Designing a minibinder for a Microvirgula OmpH protein

The target is an OmpH family outer membrane protein from Microvirgula, possibly just one domain of it.

Target sequence: MNLSRILLPMLALTIAMPALADFKMGYVNIERLYREAAPAVAAQKRLEQEFAGRDGELKQLADKARDLKQTLDKGKLSANDRKSKELDLVSIEREFQQKQGQLRAEFTTRRNEEFASVLDRANQAVLDIAKKEGYDLIVQEAVYVNPKHDLTERILKAMDN

Starting binder: VDEDFEAFLFRQLKNFMDDILEEIEEEEDDDDDDGGGGFSARTRRRALRIFTEIFFKKFIKNFIDAFKSSNSS

A model of the two together, with the target as the first chain:
């Protein structure tokens, strides 16, 4: 048997082995990013401050409706006075619904704007770490994570700056 | 203070918040292929829900605190 015939198959196996590179996985806790990252906290504070007085407007309309209902329930009102106050109550209820609809639209717009900014910061931080350190896959859901694979603290830090 | 009135306000706030959260859940996942280096559409929807819930938790807490303070004075 020729020794060179045996060596050629073994050399082909050796050449194939460099294709078996390491697979590097990471994990990120998405909830922690949006709860704890400085840009996320700042975005929440802006939304909180922007909308802080809006429940007061709705409360004022509700108080007016309550007072009108009490007057209607107590009152020995003339037919004209009763009708006038009933129309006022309908008007207040319409205004309440209109203001609630405006609030919903404004909040949805502002929330989407603030969320998009935080999402962009999170994406940049995750991708930057993945590229610099050679991560092939980063997952958000796992039954178990070894702490050495958990990138959450490092991504939080990258988002803070 | 009228208890029916307080219950009415909390129910209106709850309905407002529930409607917005339900709208997030009804969003479709296949609106584009923005996976050009980022979170999947499902991951973005989950993140948006988390972000929205964080705001609602604070908003409710601040409302309760202000309401109790106003009623005690």
């Amino acid at each position: 048997m020729n020794l060179s015939r045996i060596l050629l198959p073994m050399l082909a196996l050796t050449i194939a082995m460099p294709a078996l590179a390491d697979f590097k996985m990471g994990y990120v806790n998405i909830e922690r990013l949006y709860r704890e990252a400085a840009p996320a906290v700042a975005a929440q504070k802006r939304l909180e401050q922007e909308f802080a007085g809006r429940d007061g407007e709705l409360k004022q309309l509700a108080d007016k409706a309550r007072d009108l209902k009490q007057t209607l329930d107590k009152g020995k009102l003339s037919a004209n006075d009763r009708k006038s106050k009933e129309l006022d109550l309908v008007s207040i209820e319409r205004e309440f619904q209109q203001k609630q609809g405006q609030l919903r639209a404004e909040f949805t717009t502002r929330r989407n704007e603030e969320f998009a900014s935080v999402l962009d910061r999170a994406n940049q931080a995750v991708l930057d770490i993945a590229k610099k350190e050679g991560y092939d896959l980063i997952v958000q859901e796992a039954v178990y994570v070894n702490p050495k694979h958990d990138l959450t603290e490092r991504i939080l830090k990258a988002m803070d700056n | 203070v009228d208890e029916d009135f307080e219950a009415f306000l909390f129910r209106q706030l709850k309905n407002f918040m529930d409607d917005i959260l339900e709208e997030i859940e009804e969003e479709e996942d296949d609106d584009d292929d923005d996976g050009g280096g980022g979170f999947s559409a499902r991951t973005r929807r989950r993140a948006l829900r988390i972000f929205t819930e964080i705001f609602f938790k604070k908003f409710i807490k601040n409302f309760i605190d202000a309401f109790k303070s106003s009623n005690s004075s």

All structures here are computer models, and every effect on binding is predicted from them rather than measured.

1. What happens if the starting binder, our first baseline, changes R to M at position 46 and F to A at position 55? Both sit in its second helix. R46 hydrogen-bonds to target Q140, while F55 rests against target L47, F51 and F107 and has a backbone hydrogen bond with Q44. Result: Predicted affinity is lower, and the baseline stays. M46 lies against target I30 and Q140 without the hydrogen bond, and A55 hardly reaches the target. Emptying a hydrophobic patch is the likely cost, though either change could contribute.

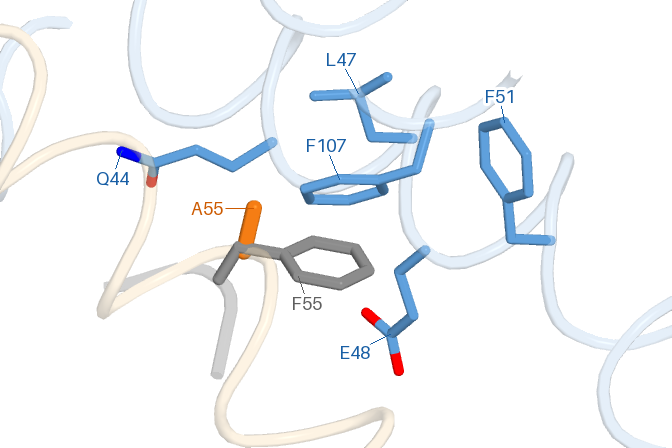
F to A at position 55 near target Q44, L47, F51 and F107, with the old side chain gray, the new one orange and target residues blue. Throughout, dashed lines are the polar contacts of just the one model drawn; a bond that most other predictions lack is treated as absent in the text.

2. What about F to T at position 5 and G to V at position 38? F5, in the first helix, contacts target A62, D63 and R66. G38, in the connecting loop, only grazes target N123 and L127. Result: Predicted affinity is higher, and this candidate becomes the baseline. T5 keeps target A62, while binder F8 settles against target F96 and binder L9 against target K59 and A62. V38 meets target N123, V126 and L127, with a backbone hydrogen bond to N123. Valine plausibly covers a nonpolar surface that glycine cannot, but the first helix may also fit better.

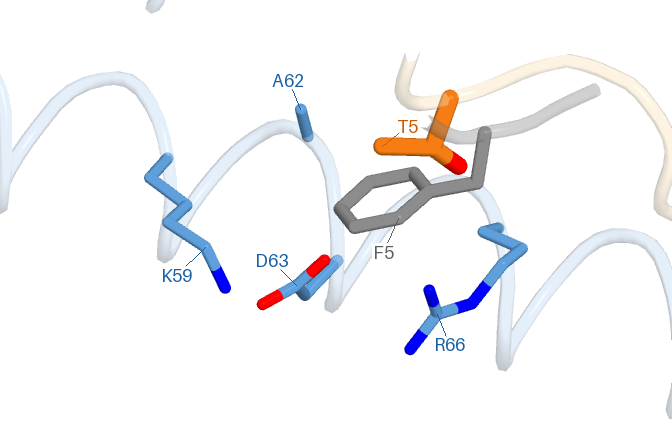
F to T at position 5, with target K59, A62, D63 and R66.

3. How does the first helix respond to F to V at position 16, I to Y at position 20 and E to D at position 23? F16 touches target L103 and R104, I20 touches target R104 and F107, and E23 forms a salt bridge with that same arginine. Result: The candidate has lower predicted affinity and is set aside. Y20 adds hydrogen bonds to target T108 and the R104 backbone, and D23 keeps the salt bridge, but V16 makes little contact. Valine may be too short, or tyrosine's bulk may unsettle the helix.

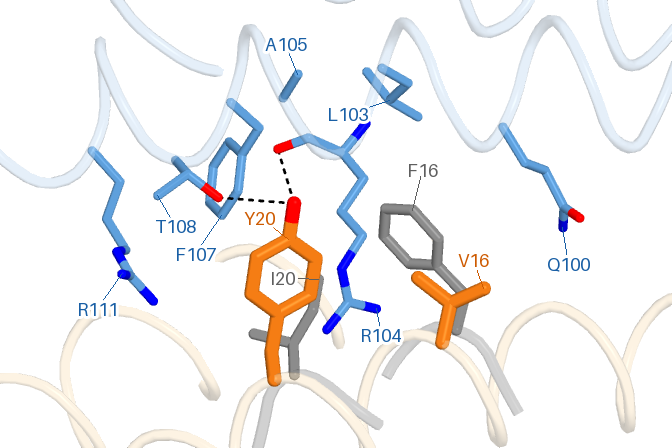
I to Y at position 20 and F to V at position 16, with target L103, R104, F107 and T108.

4. What follows from G to H at position 36 and F to N at position 51? Loop residue G36 has a backbone hydrogen bond with target N123. Binder F51, in the second helix, sits among target Y34, A43, Q44, L47, R111, E114 and F115. Result: Predicted affinity is much lower, so neither change is kept. H36 loses the hydrogen bond, and N51 reaches only target F115 and the backbone of Y34. A small polar amide probably cannot replace a ring in this pocket, although the loop change may add to the loss.

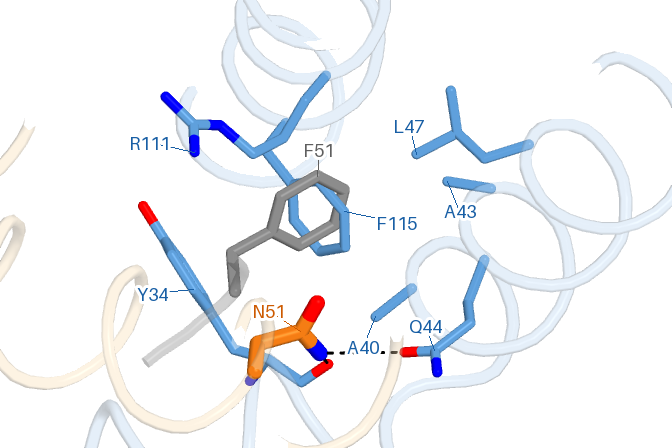
F to N at position 51, with target Y34, Q44, L47, R111 and F115.

5. Where do I to L at position 54 and F to K at position 67 lead? In the second helix, I54 contacts target Y34, R35 and Q44, and F67 leans on target K59. Result: Predicted affinity is about the same, and the baseline stands. L54 retains only target R35, and K67 finds no lasting partner. The lost contacts appear to contribute little.

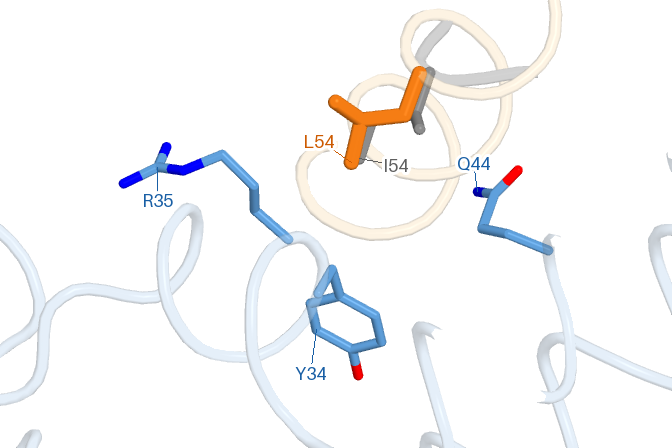
I to L at position 54, with target Y34, R35 and Q44.

6. What is the effect of T to I at position 5 and L to N at position 48? T5 touches target A62, and L48, in the second helix, lies against target R111 and F115. Result: The pair gives lower predicted affinity and is dropped. I5 moves to target R66 and K69, while N48 keeps target F115 but loses R111. Leucine probably suits the ring and arginine's hydrocarbon stem better than polar asparagine does, though lost contacts at binder F8 and L9 could also matter.

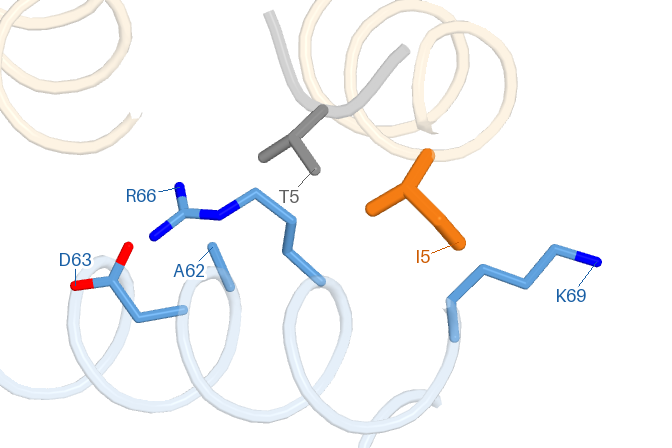
T to I at position 5, with target A62, D63, R66 and K69.

7. How does a candidate with D to E at position 2 and F to S at position 51 fare? D2, near the binder's tip, brushes target R66 and Q70. Binder F51 fills the pocket that includes target Y34, L47 and F115. Result: Predicted affinity is far lower, and the baseline remains. E2 has no stable contact. S51 hydrogen-bonds to target Q44 and touches R111 and F115, but loses the rest of the pocket. The likely lesson is that a hydrogen bond does not repay the loss of a buried ring.

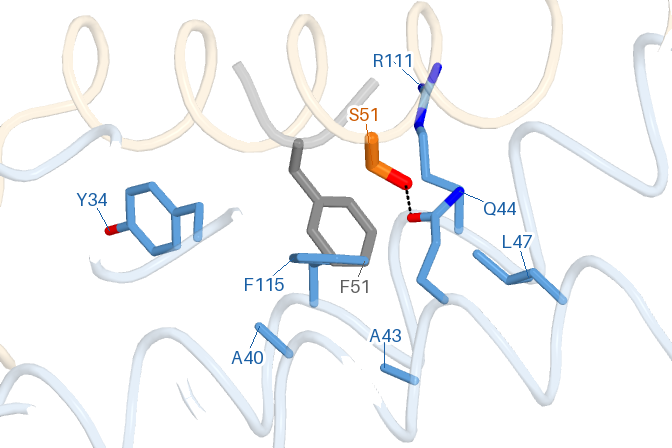
F to S at position 51, with target Y34, Q44, L47, R111 and F115.

8. What do T to S at position 52 and K to Y at position 58 do in the second helix? T52 touches target F107 and hydrogen-bonds to R111, while K58 forms a salt bridge with target E48. Result: Predicted affinity is essentially unchanged, and the changes are not adopted. S52 loses target F107 but keeps the bond to R111. Y58 rests on target E48 and hydrogen-bonds to its backbone. Each replacement seems to preserve enough of the old role.

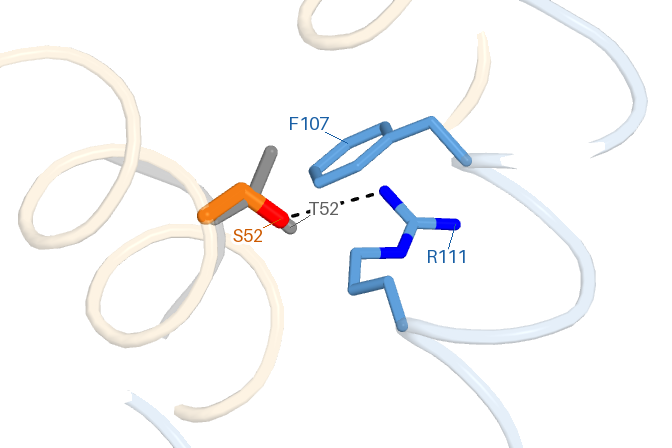
T to S at position 52, with target F107 and R111.

9. What if the changes are T to E at position 5 and F to M at position 16? T5 contacts target A62, and F16 contacts target L103 and R104. Result: With predicted affinity about level, the baseline is retained. E5 lies by target A65, K69, L89 and E93, where repulsion from E93 may offset the added contact. M16 reaches target Q100, L103 and R104, suggesting that a long, flexible hydrophobic chain can stand in for this ring.

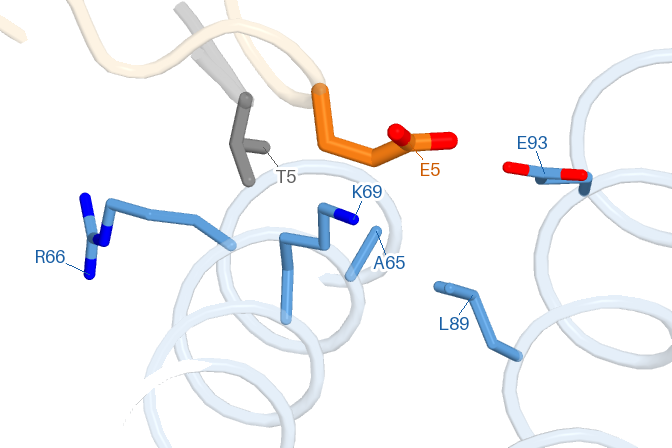
T to E at position 5, with the old binder laid onto the new pose beside target A65, K69, L89 and E93.

10. What comes of D to Y at position 19, V to W at position 38 and F to Q at position 51? D19, in the first helix, forms a salt bridge with target R104. V38 covers target N123, V126 and L127, and binder F51 occupies its pocket beside target F115. Result: Predicted affinity is much lower, and the candidate is discarded. The binder cannot be placed reliably on the target, so no new contacts can be read. Losing the ring at position 51 is a plausible cause, but the other changes may share the blame.

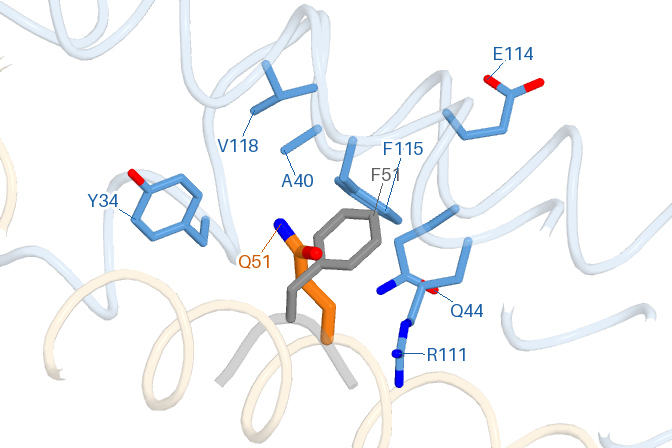
F to Q at position 51, with target Y34, Q44, R111, E114 and F115.

11. How do F to H at position 51 and I to R at position 54 compare with the baseline? Both old residues touch target Y34 and Q44, with binder F51 extending into the pocket and I54 reaching target R35. Result: This candidate's predicted affinity is far lower, and it is not kept. The binder shifts position. H51 hydrogen-bonds to target Q44 and the Y34 backbone but loses A43, L47, R111 and E114, while R54 only skims the surface. Histidine may be too small and polar, and the new arginine may be repelled by target R35.

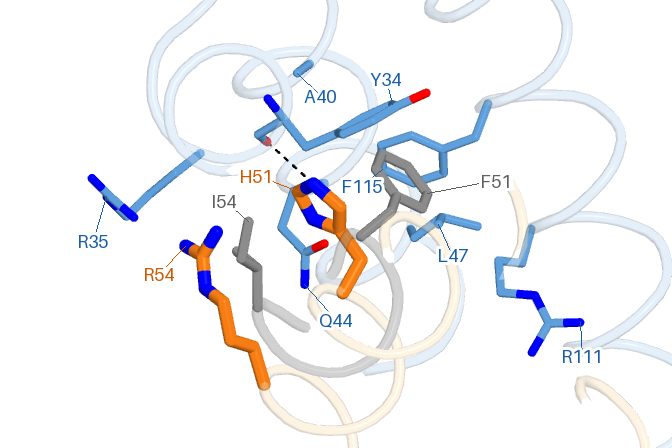
F to H at position 51 and I to R at position 54, with target Y34, R35, Q44 and F115.

12. What happens with E to D at position 23, R to H at position 44 and F to L at position 67? E23 pairs with target R104, and in the second helix R44 touches target L119 and F67 touches target K59. Result: There is no clear change in predicted affinity, so the baseline holds. D23 and L67 keep the same partners, and H44 switches to target F115. These positions seem to accept some variety in shape.

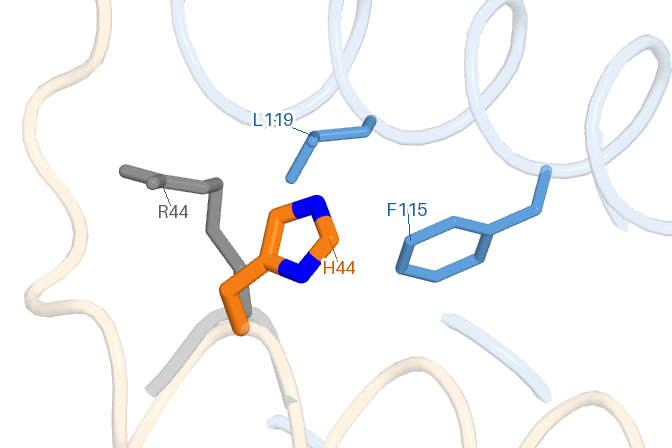
R to H at position 44, with target F115 and L119.

13. What about Q to V at position 12, I to A at position 20 and I to V at position 50? In the first helix, Q12 touches target F96 and has a backbone hydrogen bond with Q100, while I20 meets target R104 and F107. I50, in the second, touches target E31. Result: Predicted affinity is higher, and all three changes enter the baseline. V12 nestles against target F96 and Q100, A20 makes only faint contact, and V50 reaches target E31 and R35. Binder F16 gains target F107, and binder L9 gains target L58, although binder E23 loses its salt bridge. Smaller side chains may let the helices seat better, but no single change can be credited.

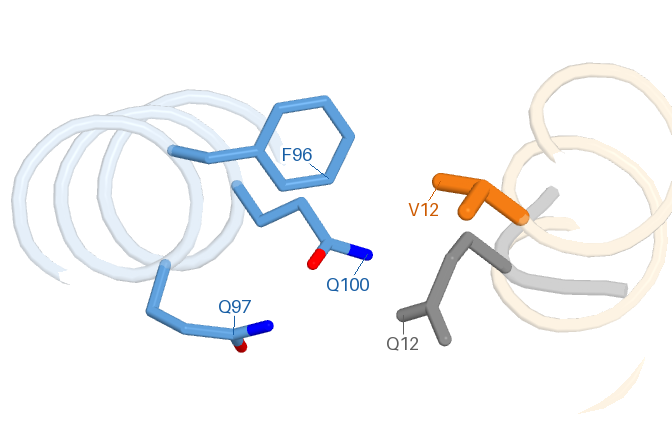
Q to V at position 12, with target F96, Q97 and Q100.

14. How does this baseline take N to S at position 15, F to M at position 16 and D to E at position 19? All three face target R104: N15 grazes it, D19 forms a salt bridge with it, and F16 touches it along with target L103 and F107. Result: Predicted affinity stays about the same, and nothing is carried forward. S15 has no regular partner, M16 keeps target L103 and R104, and E19 keeps the salt bridge. Preserving hydrophobic reach and charge is probably sufficient.

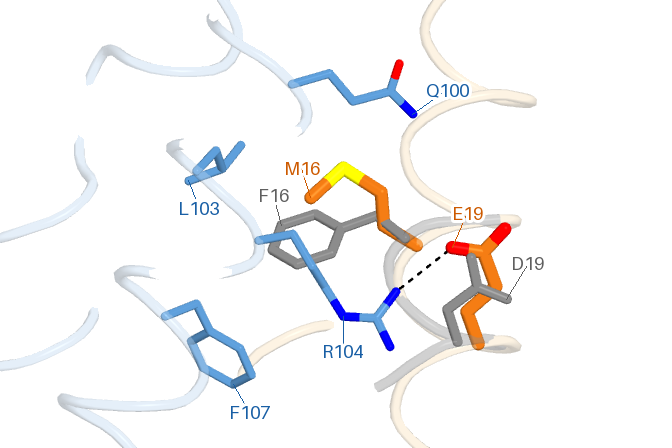
F to M at position 16 and D to E at position 19, with target Q100, L103, R104 and F107.

15. What follows from F to Y at position 51 and F to L at position 56? Binder F51 still fills the pocket around target Y34, L47 and F115, and F56, on the same helix, contacts target F107. Result: Much lower predicted affinity leaves the baseline in place. L56 still touches target F107, but Y51 loses target Y34, A43 and E114, and binder F8 and L9 lose contacts too. The pocket may not accommodate an added hydroxyl, though the leucine's part cannot be separated out.

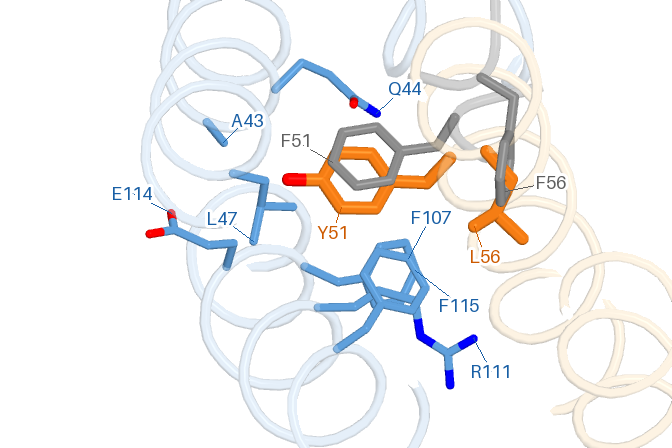
F to Y at position 51 and F to L at position 56, with target A43, L47, F107, E114 and F115.

16. Where do D to H at position 19 and F to I at position 67 lead? D19 has its salt bridge with target R104, and F67 lies against target K59. Result: Predicted affinity is roughly unchanged, and the baseline stays. H19 and I67 touch the same partners, but the salt bridge is gone. It may be worth little, or new contacts from binder A20 to target F107 and R111 may compensate.

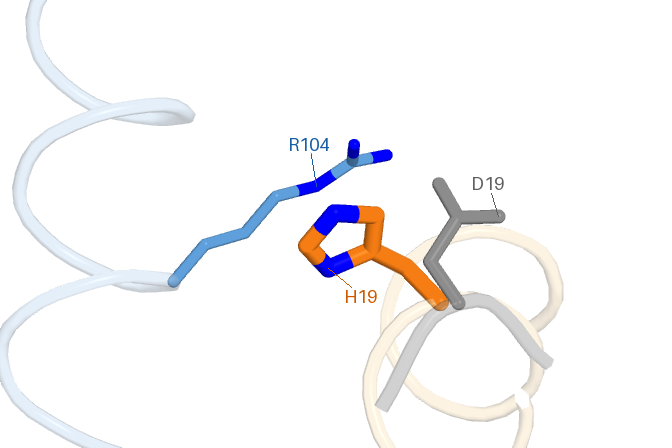
D to H at position 19, with target R104.

17. What is the effect of L to K at position 9, D to E at position 19 and T to P at position 43? L9 sits among target L58, K59, A62 and F96, and D19 pairs with target R104. T43, early in the second helix, touches target I30 and hydrogen-bonds to Q140. Result: Predicted affinity comes out lower, and the changes are dropped. K9 makes only glancing contact, E19 keeps the salt bridge, and P43 meets target Q140 and E141 without the hydrogen bond. A charge in a largely nonpolar patch and the loss of threonine's hydroxyl are both plausible causes.

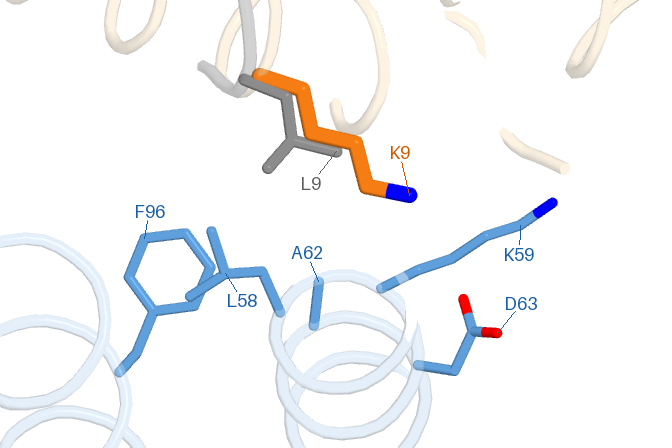
L to K at position 9, with target L58, K59, A62, D63 and F96.

18. How does a candidate with N to S at position 15 and F to M at position 59 fare? N15 brushes target R104, and F59, in the second helix, rests on target F51 and D55. Result: Predicted affinity is similar, so the baseline is kept. S15 hydrogen-bonds to target R104, and M59 turns to target E48, which also gains a salt bridge with binder K58. Gains and losses may roughly cancel.

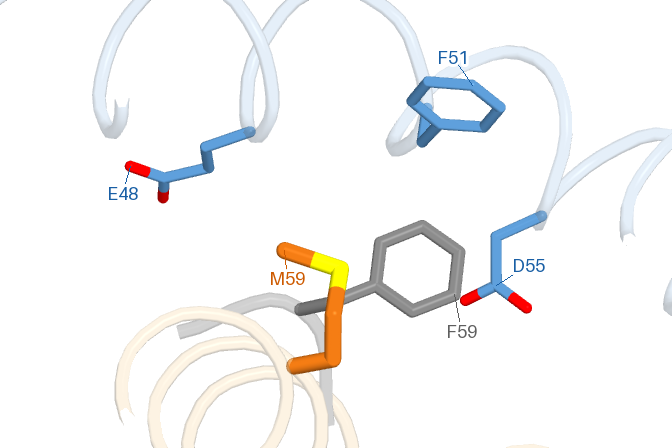
F to M at position 59, with target E48, F51 and D55.

The best design overall is candidate 13, with higher predicted affinity than the start and a confidently modelled interface. It carries F to T at position 5, Q to V at position 12, I to A at position 20, G to V at position 38 and I to V at position 50.

Final binder: VDEDTEAFLFRVLKNFMDDALEEIEEEEDDDDDDGGGVFSARTRRRALRVFTEIFFKKFIKNFIDAFKSSNSS

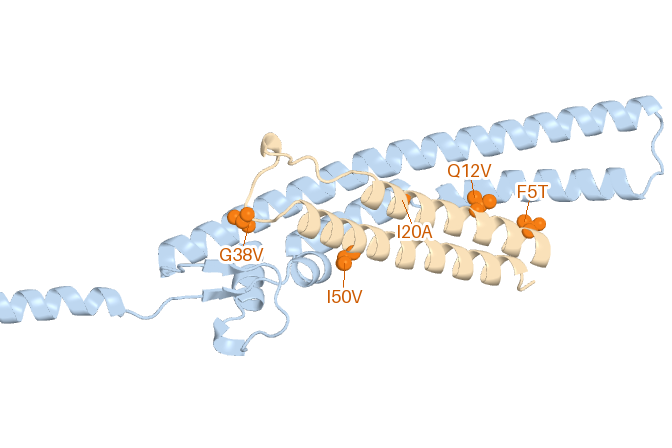
The final complex, with the target pale blue, the binder pale orange and side chains that differ from the start as orange spheres.

Above all, the predictions favor phenylalanine at binder position 51, in the pocket lined by target Y34, L47, R111 and F115. Every candidate that replaces it, even with tyrosine, has much lower predicted affinity, although each also carries other changes. Around it they favor hydrophobic bulk, with binder L48 against target R111 and F115, and binder F55 against target L47, F51 and F107.

Further out, they favor a nonpolar binder residue at position 9 by target L58 and F96, a long hydrophobic one such as F or M at position 16, and a hydrogen-bonding threonine at position 43 by target Q140. Valine at position 38, covering target V126 and L127, and compact residues at positions 5, 12, 20 and 50 are supported only as parts of combinations. Binder positions 15, 19, 58 and 67 appear tolerant. The predictions argue against shrinking the main hydrophobic side chains or making them polar or charged, even when the exchange offers a new hydrogen bond.